The target is a cytochrome c domain-containing protein from Thalassospira.

Target sequence: MSQHRSRMDIMKHCFALLGLCVLTSLATGSTALAQGQVDADPVAGISLPQTDVVRGKALFAARGCVVCHSVNNVGGNSGPSLDASNLDQSRNPFDFFARMWRGADQMLHLQSADLGYQIDFDGQDLADIYAFVQNAEAQEGFTEDDLTDRIREIIDNGPSVGRN

Starting minibinder: MSRRRRPSPEAVEEEYKSLTRDHDKYADQLIAAATGEKEYSPEELSQIMLNYMNVIPALMKFMWRQMQRAKEQ

Computed backbone of the complex, before any changes:
């Protein structure tokens, strides 16, 4: 008995078997008409502005996101870790940013307590940071060597470095 | 010449409401695209997403200012 509350979620347990049948039988009737057009997820079709993963990685470290959000066990743990391997890769960027909107008050309190400054960024900076956050391959190279001296000092010694 | 005058409580509330309206406007546009209620070009969707993403730091800057003003009292 595989299933929870999802109707016909027995398909999750039978996907290997029924997926083969679906390839052979219903593909001819369903995909030949309009269903191929409507199977595209409109949210999955929403593209970010052009992103720069390398810039996002540098910003994640230099602006101080890493002080509260760890990647590859680099950084703090005041916020949730942002290892892409632990994130749902099917989630669209809209959901990630909506969570930031709802969490803004807590993030700012932690910035005050753990950094001693507000992290400054704009929408393009955020797009680049998100591109890094969702990219497991880019994260594999993230180490303590990516930290600036200021950020390393804050992680090691707390925000007393930025008291002035 | 100081631009450091404290805004009235009404002005602060209006700024917050304006940020909330912008957030809700862009979120509604993204939801309408996701549900198929509206069709946008790829360029339009990218711009709407960027607009939505810019509201987040704007909210955070606004909230940070209120936190700093509270400390000055």

All structures and binding outcomes here were predicted from computer models, and none was measured.

## Mutant 1: M60H

M60H, in the binder's second helix, gave higher predicted affinity than the starting design and became the incumbent. Met60 had packed against the target's Ala104, Met107, Leu108 and Phe121. His60 kept that packing and hydrogen-bonded to the backbone of target Met100, while a bond from its own backbone to target Gln118 disappeared. Histidine probably suited this spot because its flat ring can lie against nonpolar neighbours while satisfying a polar backbone group.

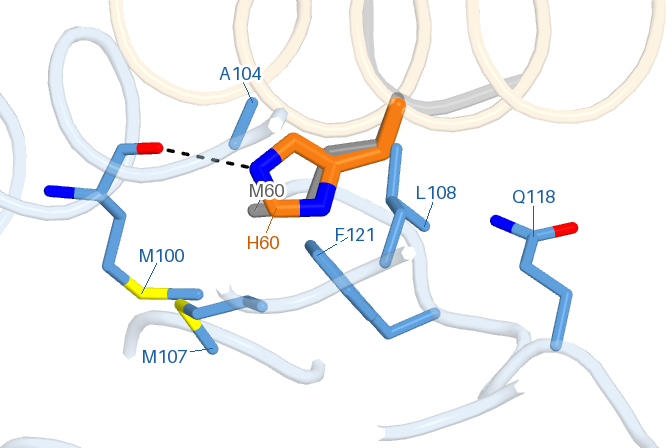
M60H, with the old side chain in gray, the new one in orange and target residues in blue, including Met100, Ala104, Met107 and Phe121. Dashes in these pictures mark polar contacts in a single prediction; the discussion ignores those that don't recur across predictions.

## Mutant 2: M53L

With M53L, also in the second helix, predicted affinity was higher again, making this the incumbent. Leu53 retained methionine's contacts with the target's Pro49 and Phe97, exchanged Leu48 and Ala127 for Gly123, and came with a shift in pose. The contacts showed no obvious gain, though a shorter, less flexible hydrophobic side chain may have fitted at a lower entropic cost.

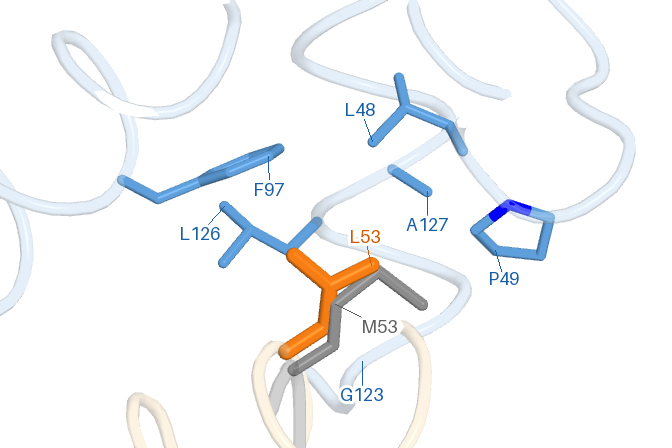
M53L beside the target's Leu48, Pro49, Phe97 and Gly123.

## Mutant 3: H23N

H23N, in the first helix, left predicted affinity essentially unchanged, so the incumbent stayed. The binder moved somewhat, but asparagine lay against the target's Trp101 as histidine had. This contact apparently did not require a ring.

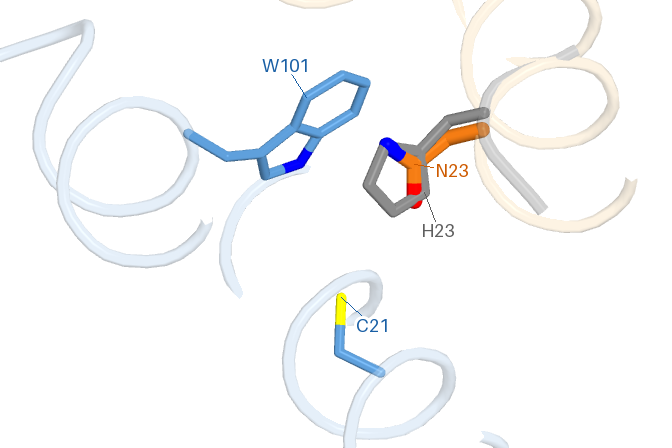
H23N near target Trp101 and Cys21.

## Mutant 4: L53I and H60R

Predicted affinity was lower for L53I with H60R, and the pair was dropped. In a shifted pose, Ile53 touched the target's Leu126 in place of Pro49. Arg60 preserved the bond to the target's Met100 backbone and the surrounding packing, so that bond alone did not ensure a good result. Isoleucine's branching near the backbone or arginine's charge among nonpolar residues could have been responsible.

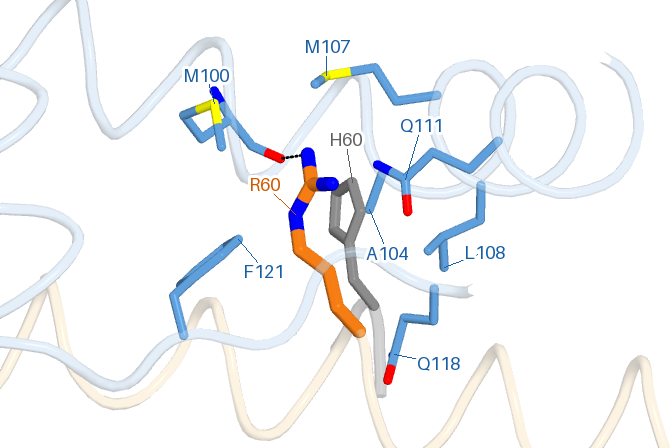
H60R among the target's Met100, Ala104, Met107, Leu108 and Phe121.

## Mutant 5: V12A

V12A made no appreciable difference to predicted affinity and was not kept. Although the pose changed, neither side chain at this first-helix position had a lasting contact with the target.

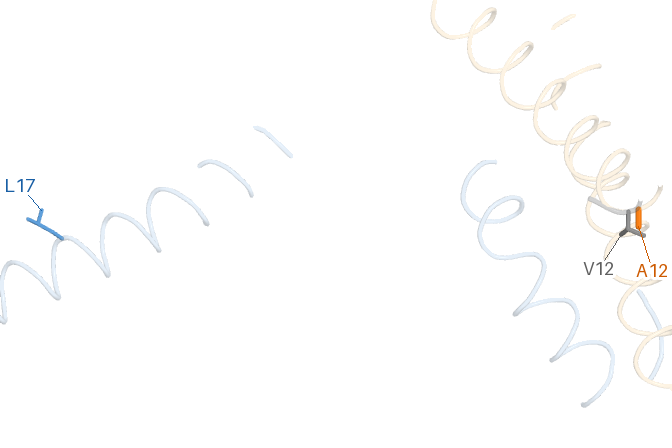
V12A with target Leu17.

## Mutant 6: A34F

The A34F mutant was level with the incumbent in predicted affinity and did not replace it. Ala34, in the first helix, had only grazed the target's Ile46, whereas phenylalanine packed against both Ile46 and Phe94. Elsewhere, binder Met63 lost touch with target Leu108. The added hydrophobic contact brought no net benefit.

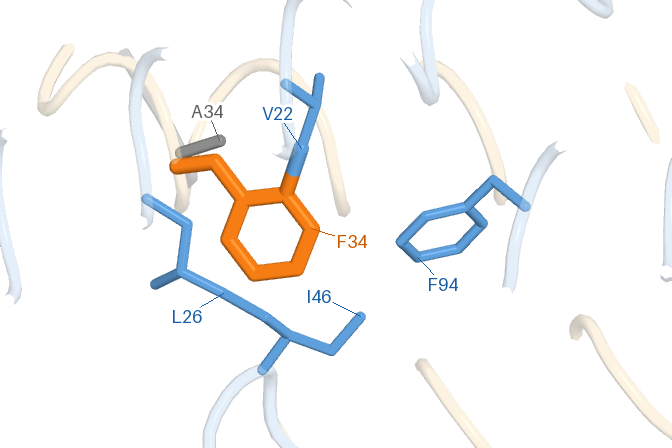
A34F near the target's Ile46, Phe94, Val22 and Leu26.

## Mutant 7: Y16L and K61E

Combining Y16L and K61E left predicted affinity about the same, and neither was retained. Binder position 16 had no consistent target contact either way. Lys61 had formed a salt bridge with target Asp120, while Glu61 merely brushed target Gln118. Tolerance of a charge reversal suggested that the bridge contributed little, as is common when water competes for charged groups.

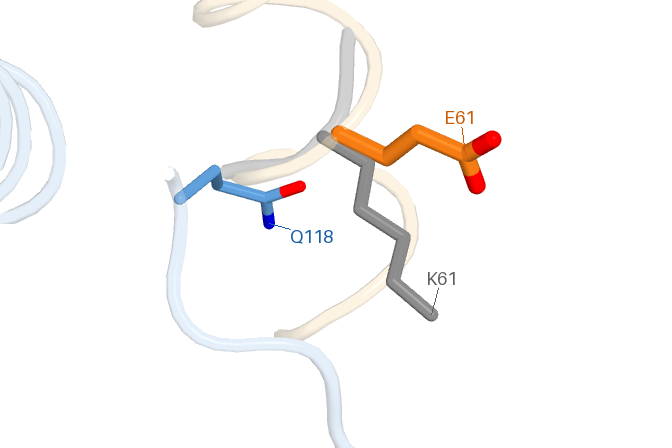
K61E next to target Gln118.

## Mutant 8: Q73H

Predicted affinity held steady with Q73H, leaving the incumbent in place. This was the binder's last residue, outside the helices, and neither glutamine nor histidine engaged the target consistently.

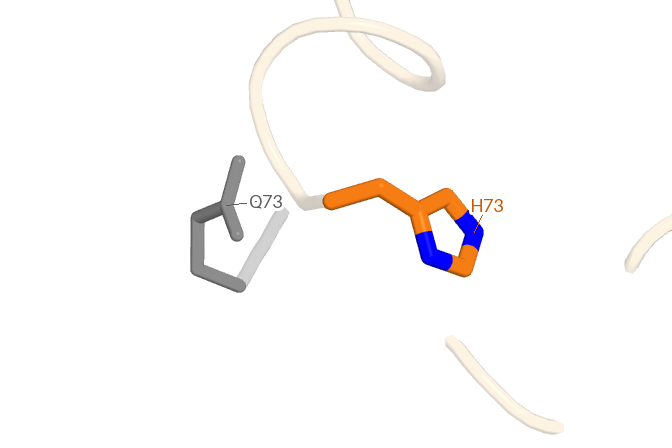
Q73H, with no target residue close enough to draw.

## Mutant 9: I56T and L59Y

I56T plus L59Y, both in the second helix, gave much lower predicted affinity and was discarded. Ile56 had nestled against the target's Phe97, Met100 and Leu126. The smaller, polar threonine reached only Leu126 and Phe121. Tyr59 hydrogen-bonded to target Asp105 but gave up leucine's packing on Trp101 and Ala104.

The binder also changed pose, gaining first-helix contacts while its Leu53 and Asn54 lost target Gly123. Disrupted hydrophobic packing at the centre of the interface was a plausible cause, though this mutant could not separate the two mutations.

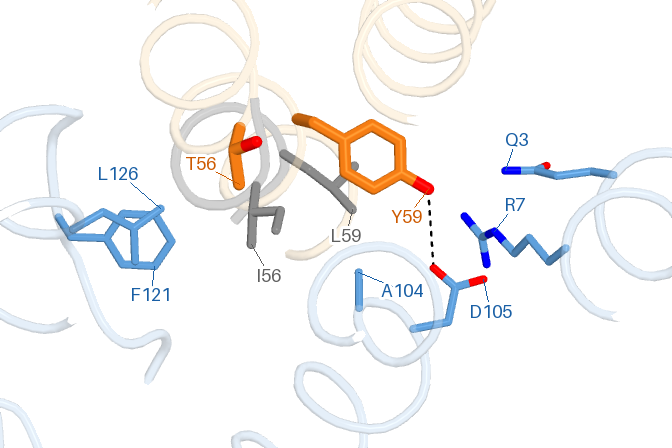
I56T and L59Y with the target's Ala104, Asp105, Phe121 and Leu126.

## Mutant 10: W64V

W64V, further along the second helix, lowered predicted affinity and was rejected. Tryptophan had spanned the target's Leu108, Gln111, Ser112, Tyr117 and Gln118, of which valine reached only Leu108 and Gln118. Binder His60 also lost contact with target Met107. This broad patch, where a target helix meets a loop, seemed to need a large side chain to cover it.

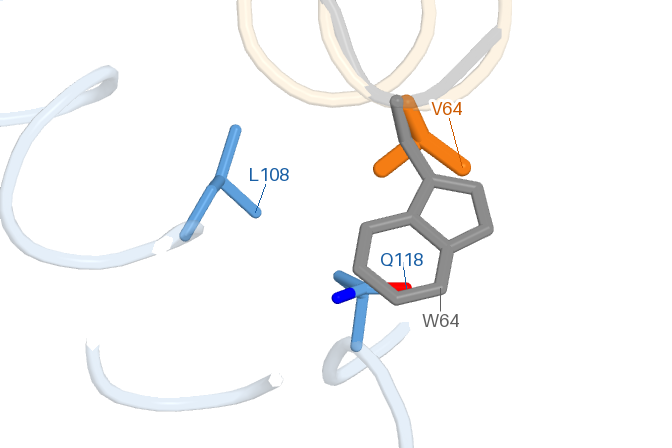
W64V beside target Leu108 and Gln118.

## Mutant 11: K71D

For K71D, predicted affinity was comparable to that of the incumbent, which remained. Lys71, near the end of the second helix, had only skimmed target Ser112, and aspartate found no regular partner. There was probably little to lose here.

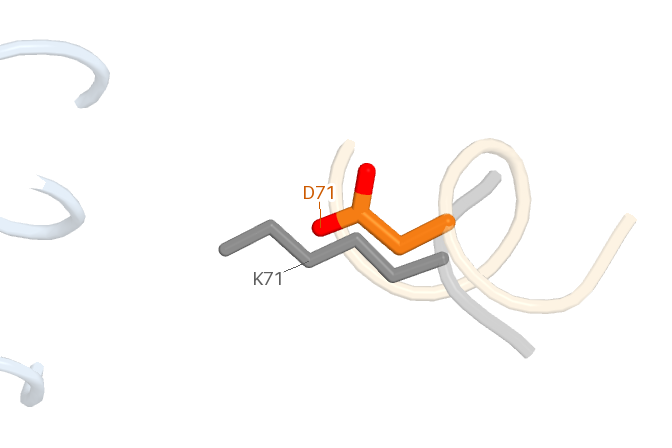
K71D, with no target residue within drawing range.

## Mutant 12: E13I

E13I produced no clear change in predicted affinity and was set aside. This first-helix position had no stable target contact before or after. The pose shifted, and small gains and losses elsewhere had no evident net effect.

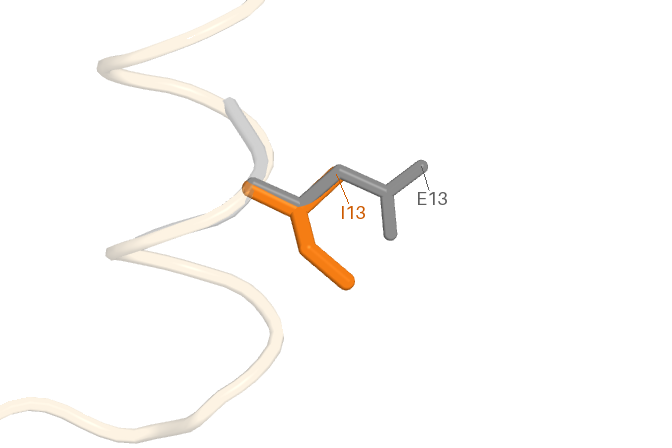
E13I, with no target residue near enough to show.

## Mutant 13: L53Y and L59Q

Together, L53Y and L59Q had lower predicted affinity, so the incumbent stood. Tyr53 kept the target's Phe97 and Gly123 but traded Pro49 for Ala127. Gln59 still packed against target Trp101 and hydrogen-bonded to its backbone, but no longer touched Ala104. The pose moved, and binder His60 lost target Met107. Either extra bulk at 53 or a polar amide at 59 might have disturbed the fit.

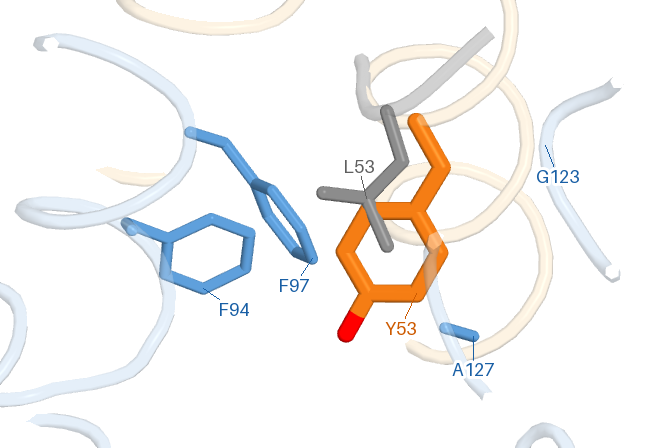
L53Y among the target's Phe94, Phe97, Gly123 and Ala127.

## Mutant 14: L50Y

Predicted affinity was much the same with L50Y, which was not carried forward. Leu50, in the second helix, had rested against target Gly123. In the altered pose tyrosine made no persistent contact, suggesting that leucine's had been dispensable.

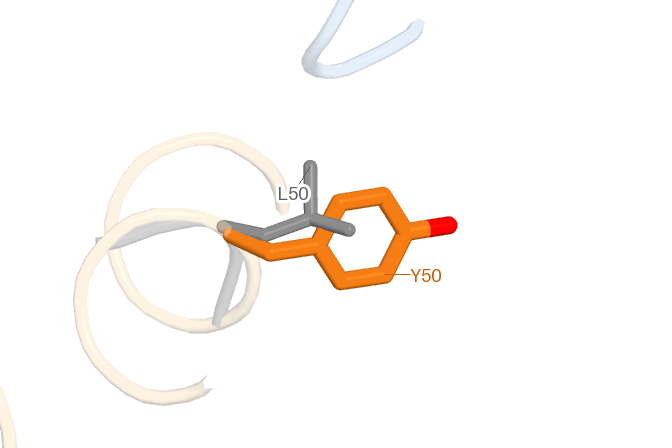
L50Y, with no target residue close enough to include.

## Mutant 15: L59Y

On its own, L59Y matched the incumbent's predicted affinity and was not adopted. This time tyrosine packed against the target's Trp101 and Ala104, just as leucine had. The large drop in mutant 9 therefore pointed to I56T, either alone or through its combination with Tyr59.

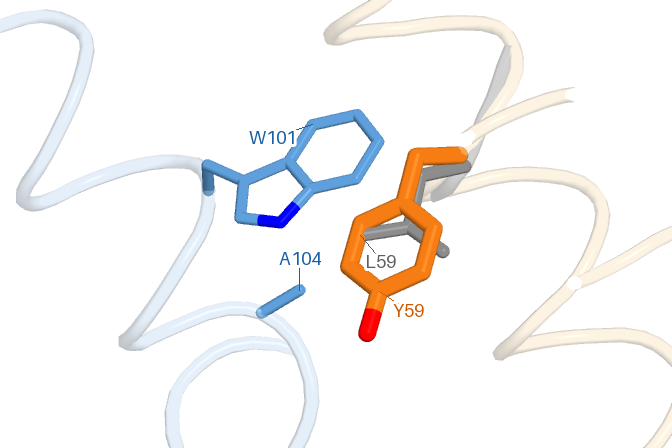
L59Y against target Trp101 and Ala104.

## Mutant 16: L19Q and Q73M

Lower predicted affinity followed L19Q with Q73M, and both were dropped. Binder position 19 only grazed target Trp101 with either residue, and position 73 still had no settled contact. The contacts did not explain the decline.

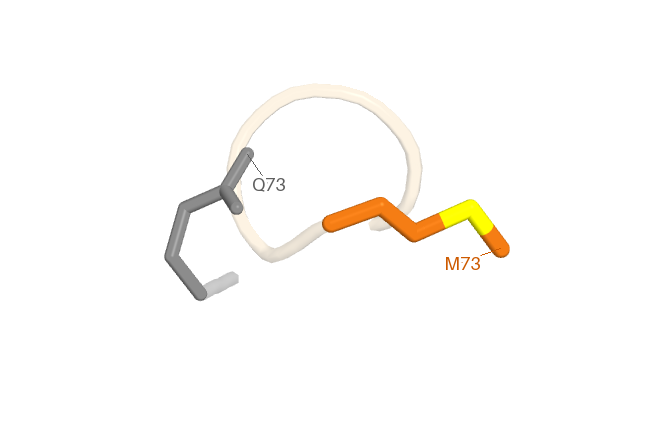
Q73M, with no target residue near enough to draw.

## Mutant 17: H23L and H60L

The H23L and H60L mutant was lower in predicted affinity and was not kept. Leu23 lost the contact with target Trp101. Leu60 still packed against the target's Ala104 and Phe121, and its backbone bonded to Gln118, but it lost Met107 and the hydrogen bond to Met100. The pose shifted, and binder Ile56 also parted from target Met100. This was consistent with a preference for histidine at 60, although H23L may have contributed.

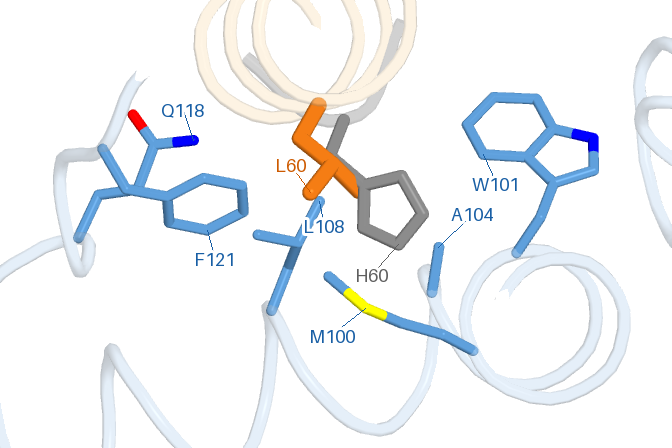
H60L near the target's Met100, Ala104, Gln118 and Phe121.

## Mutant 18: A34Q and L45A

A34Q with L45A gave higher predicted affinity and became the incumbent. Gln34 packed against the target's Ile46 and hydrogen-bonded to Asn92, both in loops. In the second helix, Leu45 had rested on that same Ile46, whereas alanine only brushed target Gly45 and Ser47.

The first helix also made new contacts: binder Ala27 and Ile31 met target Phe94, and binder Leu30 met Ile46. Glutamine offered a hydrogen bond that Phe34 had not, and trimming Leu45 may have made room for this helix, but neither mutation was tested alone.

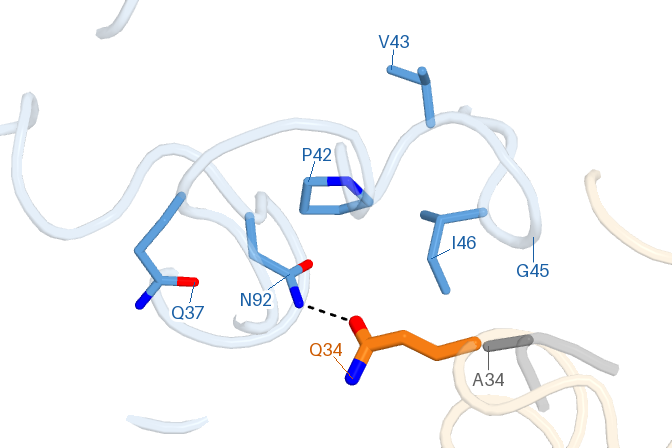
A34Q with the target's Pro42, Gly45, Ile46 and Asn92.

## The final design

Mutant 18 was the best overall. It carried M60H, M53L, A34Q and L45A, with a confidently modelled interface and far higher predicted affinity than the start.

Final sequence: MSRRRRPSPEAVEEEYKSLTRDHDKYADQLIAAQTGEKEYSPEEASQIMLNYLNVIPALHKFMWRQMQRAKEQ

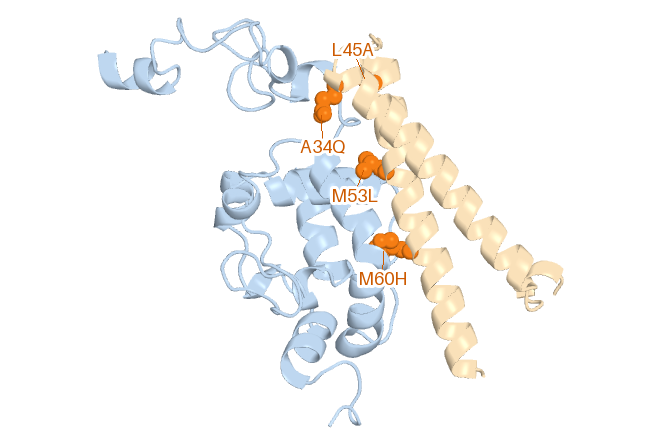
The whole final complex, with the target in pale blue, the binder in pale orange and the side chains changed from the start as orange spheres.

## What this target wants

The predictions favored a hydrophobic face on the binder's second helix. That meant leucine at 53 against the target's Pro49 and Phe97, isoleucine at 56 against Phe97, Met100 and Leu126, and leucine or tyrosine at 59 against Trp101 and Ala104. Further along, they favored histidine at 60, combining packing with a bond to the target's Met100 backbone, and a broad tryptophan at 64 between target Leu108 and Tyr117. Near the target's Ile46 and Asn92, they favored glutamine at 34 paired with alanine at 45.

Shrinking Trp64 was predicted to weaken binding. Threonine at 56, isoleucine or tyrosine at 53, glutamine at 19 or 59, leucine at 23, and arginine or leucine at 60 also looked best avoided, although each appeared only in a double mutant. The changes tried at binder positions 12, 13, 16, 50, 61 and 71 made little predicted difference, and neither did simply adding an aromatic ring at 34.